Student: Which surface of the target does this binder cover?

Tutor: The target is bacterial stage V sporulation protein S. The binder, a helical minibinder of 91 residues, lies across an alanine-rich helix face, the loop leading into it and part of a neighboring helix. All the structures and outcomes here come from computation rather than from measurement.

Student: The target sequence is: MEVLKVSAQSNPKAVAGALTAVFRQHGKAEVQAVGAGAVNQAVKAIAIARGFIAPNGIDLVMIPAFAEINIDGEERTAIKFIVEPR

The starting binder is: SEADITNTLEQLLRTALKIAEGMTEAQAINTFKSVLGDVLRAIEEVDDEDQTPGEKAAEIALAKRLIKKEVKKFMKELRRRMREEPGLFLS

Predicted complex (target, then binder):
Amino acid sequence: MEVLKVSAQSNPKAVAGALTAVFRQHGKAEVQAVGAGAVNQAVKAIAIARGFIAPNGIDLVMIPAFAEINIDGEERTAIKFIVEPR
Amino acid sequence: SEADITNTLEQLLRTALKIAEGMTEAQAINTFKSVLGDVLRAIEEVDDEDQTPGEKAAEIALAKRLIKKEVKKFMKELRRRMREEPGLFLS
């Protein structure tokens, strides 16, 4: 499944809805954030998504991991959040 | 903002076009609408800190407008792909 990319300017509610949709289709999701602001928005989005999925009896968790990405020829370190059922 | 919501919707559009391989046109369109429904629901049901009711209503109206545009965009792109690569889709 495609990784859901988040920025410091992302709307956490929209991202949460997107995350919920991806999870419902694939049983898992991944969120990518570069920089502190993006991490903040990603965490908020995951917290919101947990609320949408919980009534289905599923407890979402997230696992943070470092990821290296290439942006315009420049290598950057990102945080990837693996989102899955507990 | 409009750009912030649009960026998220565009990522979903690209993902939905990939998933549409192996589907009928109707299946692909319904899937995308369901996905965008989850986005709208999140915007409707979750309040921002310090958001006034007027600001909330404006955000919902904006989201609905953007979603409508994205569905139209998705349908156009999907139909183009079905014409150009018909073997990837169900009849």

The first round is A42R, in the binder's second helix. What happens?

Tutor: It is predicted to destabilize the complex greatly. Binder A42 rests against target F52, whereas the arginine variant cannot be placed reliably on the target. A long, charged side chain probably has no room where a methyl group fits. The starting design stays.

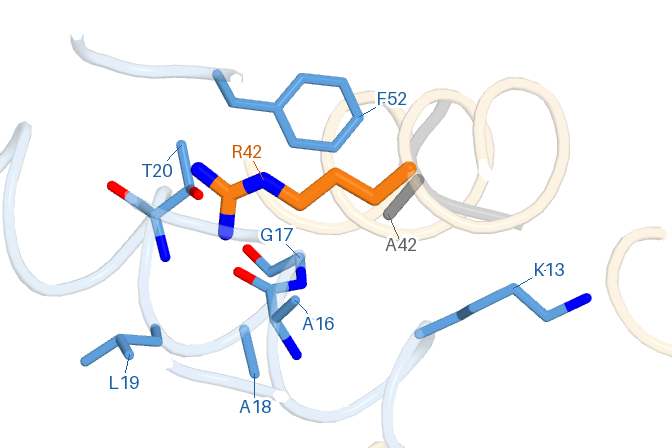
A42R laid onto the earlier design's pose near target G17, T20 and F52, with the old side chain gray, the new one orange and target residues blue. Throughout, dashed lines are the polar contacts of just the one model drawn; the text counts only contacts that most of the models share.

Student: What about T15A, in the first helix?

Tutor: This swap is predicted to stabilize the complex. Both threonine and alanine touch target E2, so the contacts do not explain the gain, though alanine's greater preference for helices may contribute. T15A is carried forward in the best design so far.

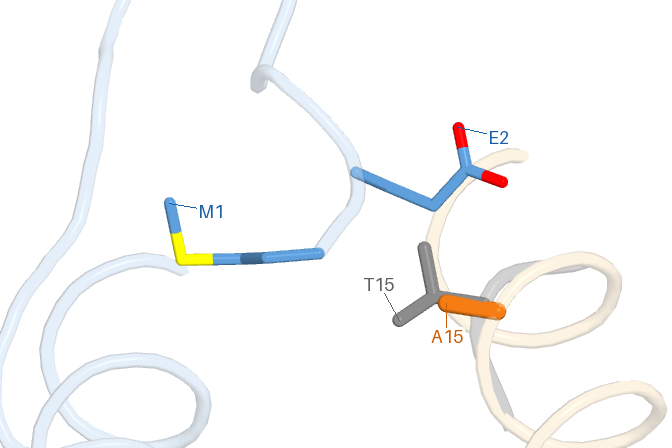
T15A beside target M1 and E2.

Student: On that background, how does R41K in the second helix fare?

Tutor: Predicted stability stays about the same. Binder R41 leans on target F52 and sits near the similarly positive target R24. Lysine keeps the F52 contact without that close approach of charges, but brings no clear benefit, so R41 remains.

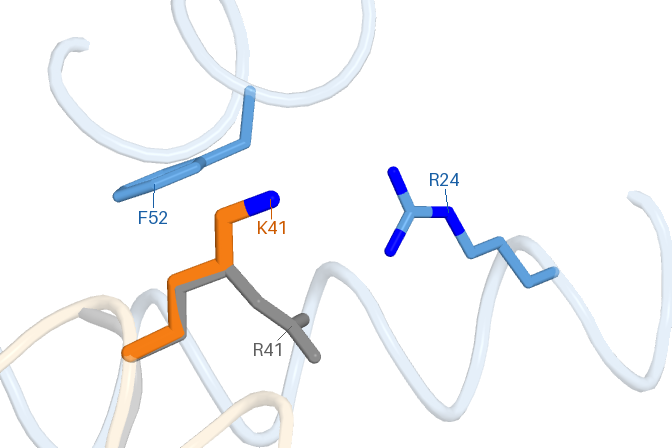
R41K with target R24 and F52.

Student: And T8N, back in the first helix?

Tutor: A large destabilization is predicted. Binder T8 lies against target A14, and with asparagine no dependable bound arrangement emerges. Threonine's methyl group may suit this small nonpolar patch much better than a polar amide does.

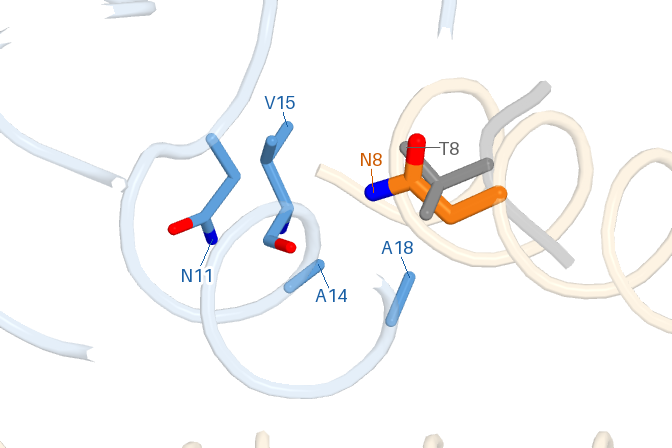
T8N near target N11, A14, V15 and A18.

Student: What does I43Q do in the second helix?

Tutor: It is predicted to destabilize the complex severely. Binder I43 covers target K13 and A14. Glutamine still touches K13 and adds a hydrogen bond to target N11, but it leaves A14, and binder V39 loses target A18. The new bond apparently cannot repay the lost nonpolar packing.

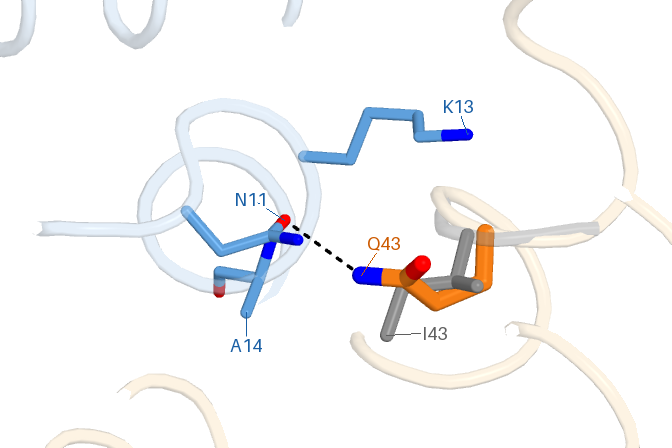
I43Q with target N11, K13 and A14.

Student: How about D4L, near the start of the first helix?

Tutor: The complex is predicted to be less stable. Leucine touches target Q9, just as aspartate does, so the contacts offer no clear cause. A bulky hydrophobic group may be a poor match for this polar loop.

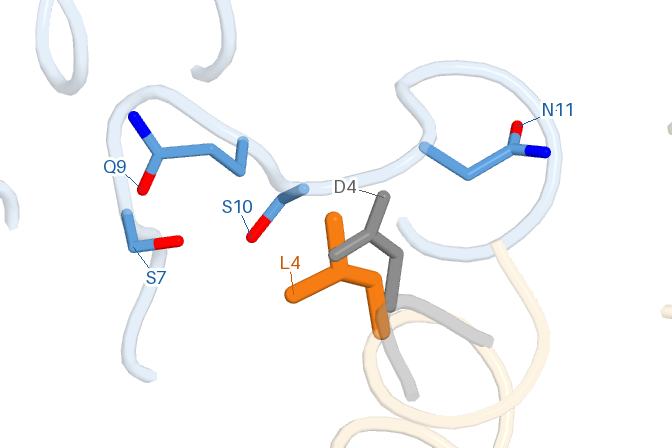
D4L near target S7, Q9, S10 and N11.

Student: The next round is V46G, in the loop after the second helix. What is the result?

Tutor: Predicted stability falls sharply. Binder V46 nestles among target K13, I48 and F52, and its backbone hydrogen-bonds to K13. Glycine only grazes K13. Binder Q51 gains a hydrogen bond to that lysine, but binder D48 loses its salt bridge to it. Removing valine probably both uncovers a hydrophobic patch and loosens the loop.

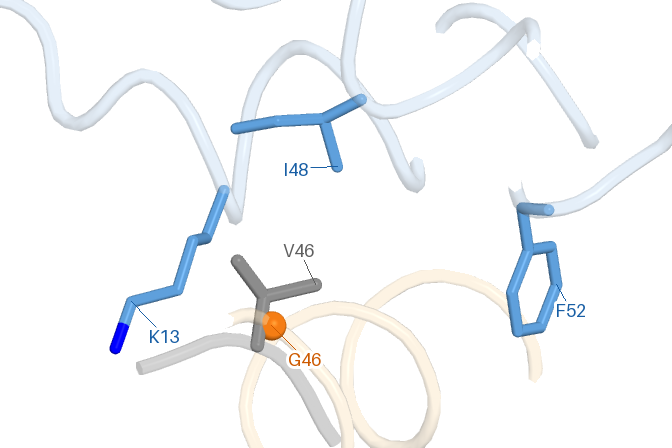
V46G with target K13, I48 and F52.

Student: What happens with A42E?

Tutor: This is predicted to destabilize the complex greatly. Alanine's contact with target F52 gives way to a binder with no trustworthy placement. Since both charges fare badly here, the likely problem is size or the burial of any charge.

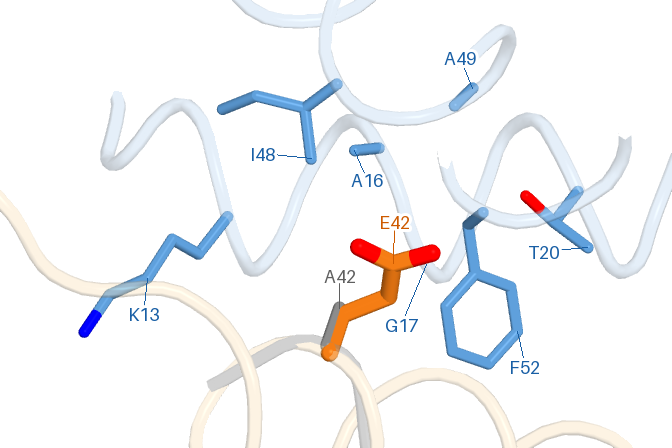
A42E near target G17, T20, I48 and F52.

Student: And I43Y?

Tutor: The prediction is a much less stable complex. Tyrosine keeps isoleucine's contacts with target K13 and A14 and also reaches N11. Elsewhere, though, binder I5 loses target N11, binder V39 loses target A14, and binder K18 loses a salt bridge to target E2. The large ring seems to disturb how the whole binder sits.

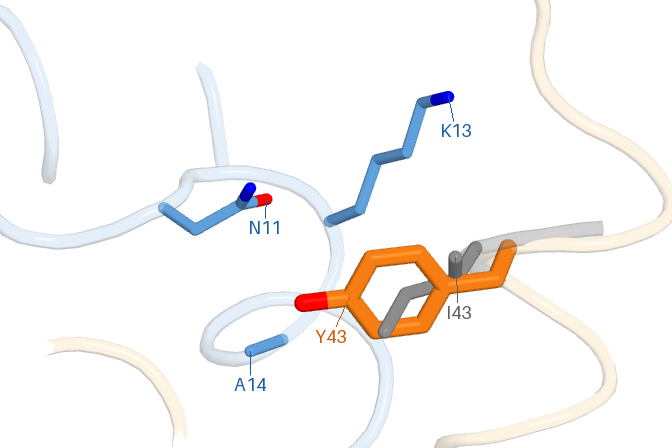
I43Y beside target N11, K13 and A14.

Student: How does D4E compare with the best design so far?

Tutor: It leaves predicted stability essentially unchanged. Glutamate keeps the contact with target Q9, reaches S10 and hydrogen-bonds to S7, while binder A15 loses target E2. Those changes may cancel, and the swap is not kept.

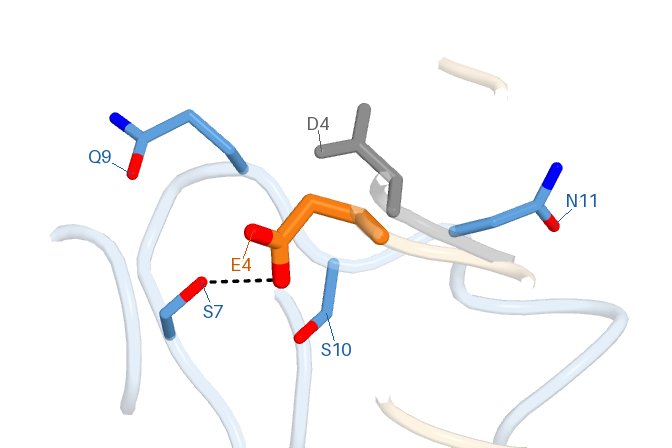
D4E with target S7, Q9 and S10.

Student: What does T8K give?

Tutor: It is predicted to destabilize the complex strongly. As with asparagine, replacing the threonine that meets target A14 leaves the binder's position uncertain. This spot probably needs a compact, partly nonpolar side chain, and lysine is long and charged.

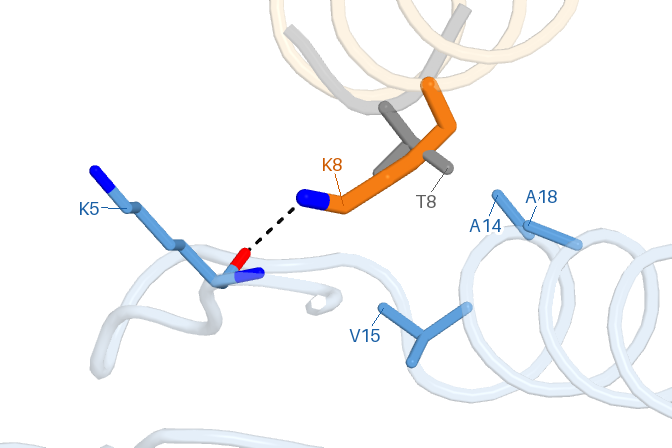
T8K near target K5, A14, V15 and A18.

Student: What about D4A?

Tutor: This swap is predicted to stabilize the complex greatly. Where aspartate touches target Q9, alanine lies against target N11 and forms a backbone-to-backbone hydrogen bond with it. Binder I5 gains target A14 as binder T8 loses it, and binder Q51 hydrogen-bonds to target K13. A small, uncharged residue may let the helix settle closer to the target loop. D4A joins T15A in the best design so far.

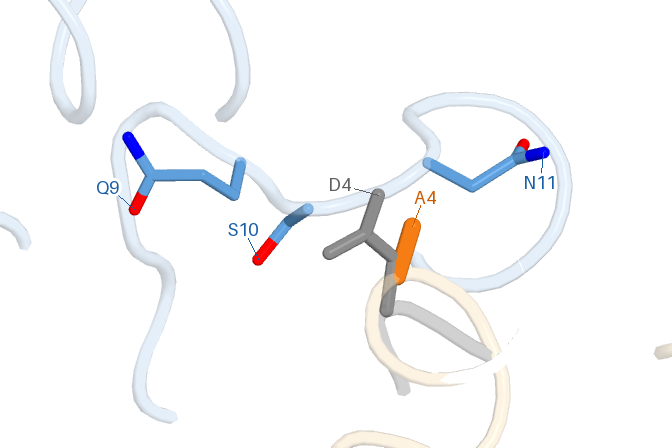
D4A beside target Q9, S10 and N11.

Student: How does E59R, in the third helix, turn out?

Tutor: A large loss of stability is predicted. Binder E59 hydrogen-bonds to target N11 and forms a salt bridge with target K13, while the arginine variant finds no convincing way to sit. Reversing the charge probably turns attraction into repulsion, especially with binder K56 already near that lysine.

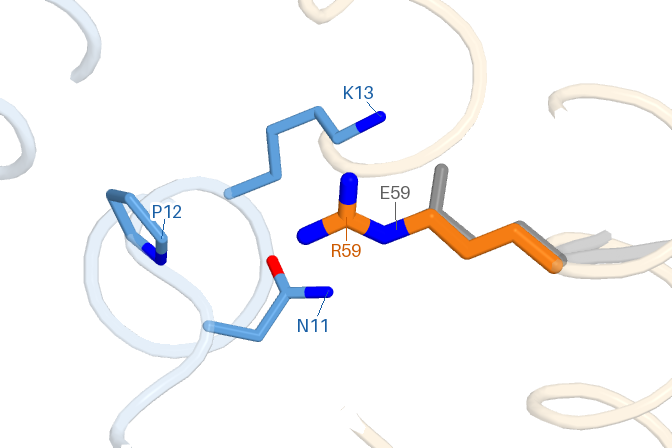
E59R laid onto the earlier design's pose, with target N11, P12 and K13.

Student: And D48P, in the loop before that helix?

Tutor: It is predicted to destabilize the complex severely. Proline touches target K13 but cannot make aspartate's salt bridge. The first helix's contacts change too: binder A4 loses its backbone bond to target N11 and meets S10, and binder T8 replaces I5 against target A14. Either the lost charge or proline's rigid backbone could be responsible.

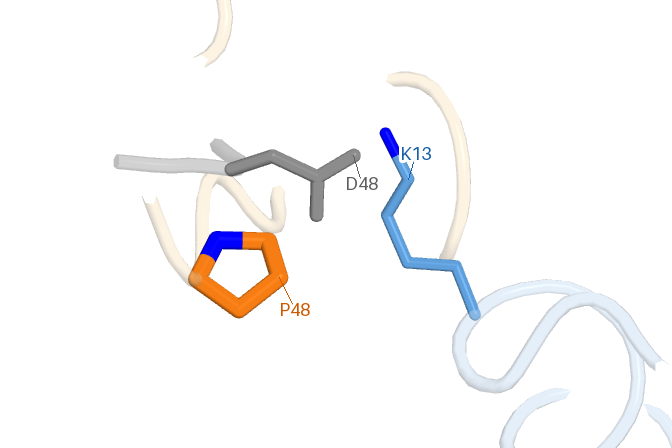
D48P next to target K13.

Student: What comes of V35M, in the second helix?

Tutor: Methionine is predicted to stabilize the complex. It keeps valine's contact with target A21 and extends to Q25, so its longer, flexible chain plausibly covers more of the helix face. Meanwhile binder T8 gains target A14 and V15, binder I5 leaves A14, and binder A4 trades target N11, backbone bond included, for S10. The gain may therefore not be purely local. V35M is carried forward.

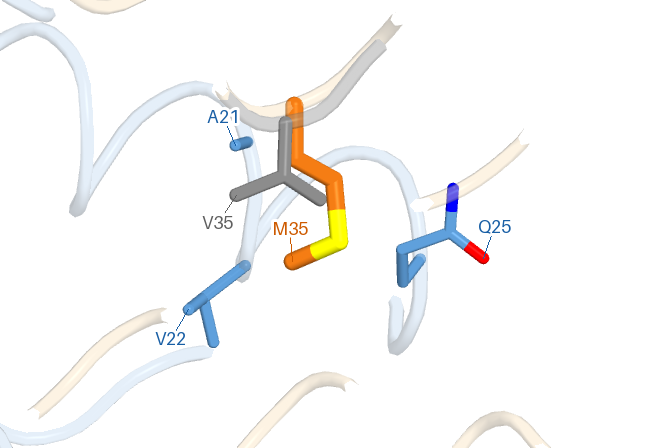
V35M with target A21, V22 and Q25.

Student: What does R14L do in the first helix?

Tutor: Predicted stability hardly moves. Binder R14 only brushes target E2, and leucine makes no consistent contact with the target. The position seems peripheral, and R14 stays.

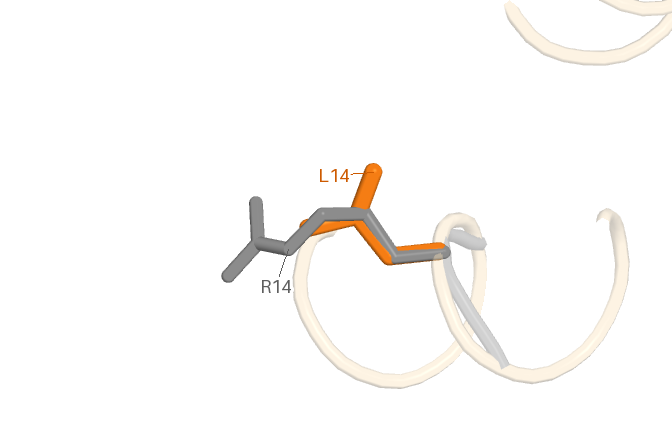
R14L, with no target residue close enough to be drawn.

Student: How about D48Q?

Tutor: The complex is predicted to be about as stable as before, so D48 is retained. Glutamine touches target K13 without the salt bridge. That suggests the bridge is dispensable, at least in this background, and that proline's penalty owes more to its effect on the loop backbone.

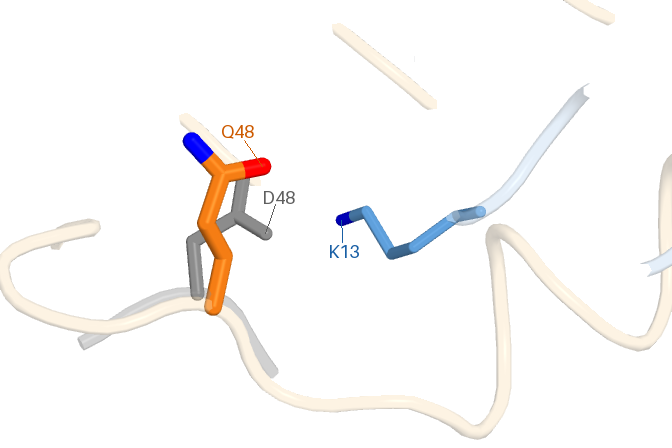
D48Q next to target K13.

Student: And N7E, in the first helix?

Tutor: No real change in stability is predicted. Binder N7 makes only glancing contact with target K5, and glutamate forms no lasting interaction despite its opposite charge. The swap is left out.

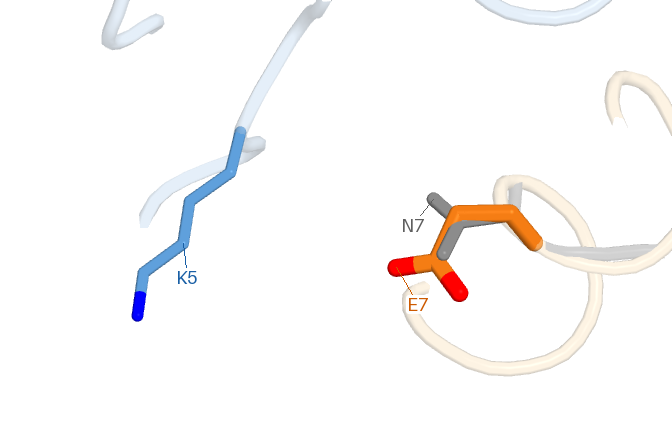
N7E near target K5.

Student: What happens with A4G?

Tutor: Predicted stability is about level. Alanine rests against target S10, while glycine just skims Q9 and S10. This fits the idea that smallness matters more here than alanine's own contact. A4 stays.

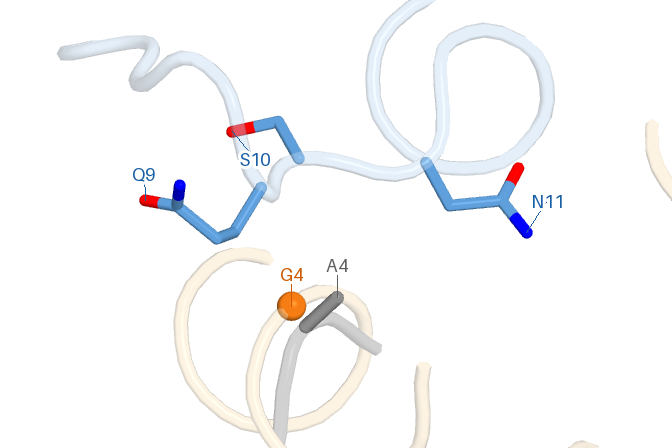
A4G with target Q9, S10 and N11.

Student: Which design is best overall?

Tutor: The one carrying D4A+T15A+V35M. It is predicted to form a far more stable complex than the start, and its interface is modelled with confidence.

Its sequence is: SEAAITNTLEQLLRAALKIAEGMTEAQAINTFKSMLGDVLRAIEEVDDEDQTPGEKAAEIALAKRLIKKEVKKFMKELRRRMREEPGLFLS

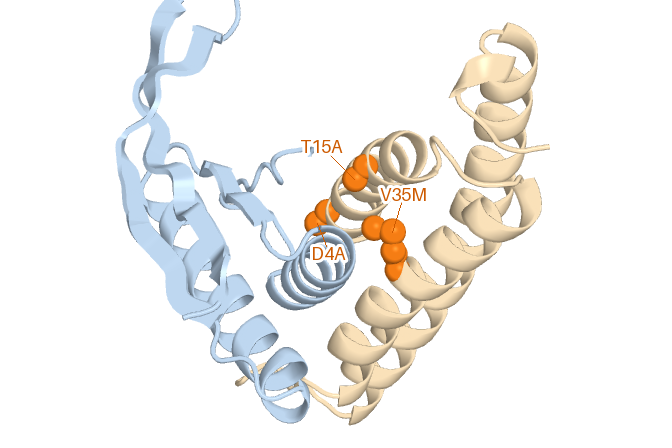
The whole final complex, with the target pale blue, the binder pale orange and the side chains of D4A+T15A+V35M as orange spheres.

Student: So what does this target want from a binder?

Tutor: The predictions favor a close, largely nonpolar fit over target A14, G17, A18 and A21, supplied by binder T8, L12, M35, V39 and I43. Position 8 does best with compact threonine and position 43 with branched, aliphatic isoleucine, while position 35 has room for methionine. Against target F52, they favor a tiny residue at binder position 42 and a hydrophobic one at 46, where valine also reaches target I48.

Around that core, they favor an acidic residue at binder position 59, facing target N11 and K13, a small one at position 4, beside the polar loop, and alanine at 15. Binder Q11 hydrogen-bonds to the backbone of target K5, and binder D38 pairs with target R24, though no swap tests either. Binder positions 7, 14 and 41 tolerate the swaps tried.

The predictions argue against long, charged side chains at binder positions 8 and 42, amides at 8 and 43, tyrosine at 43, leucine at 4, a positive charge at 59, glycine at 46 and proline at 48. An added hydrogen bond or contact does not guarantee a predicted gain, so judge each swap by what happens across the whole interface.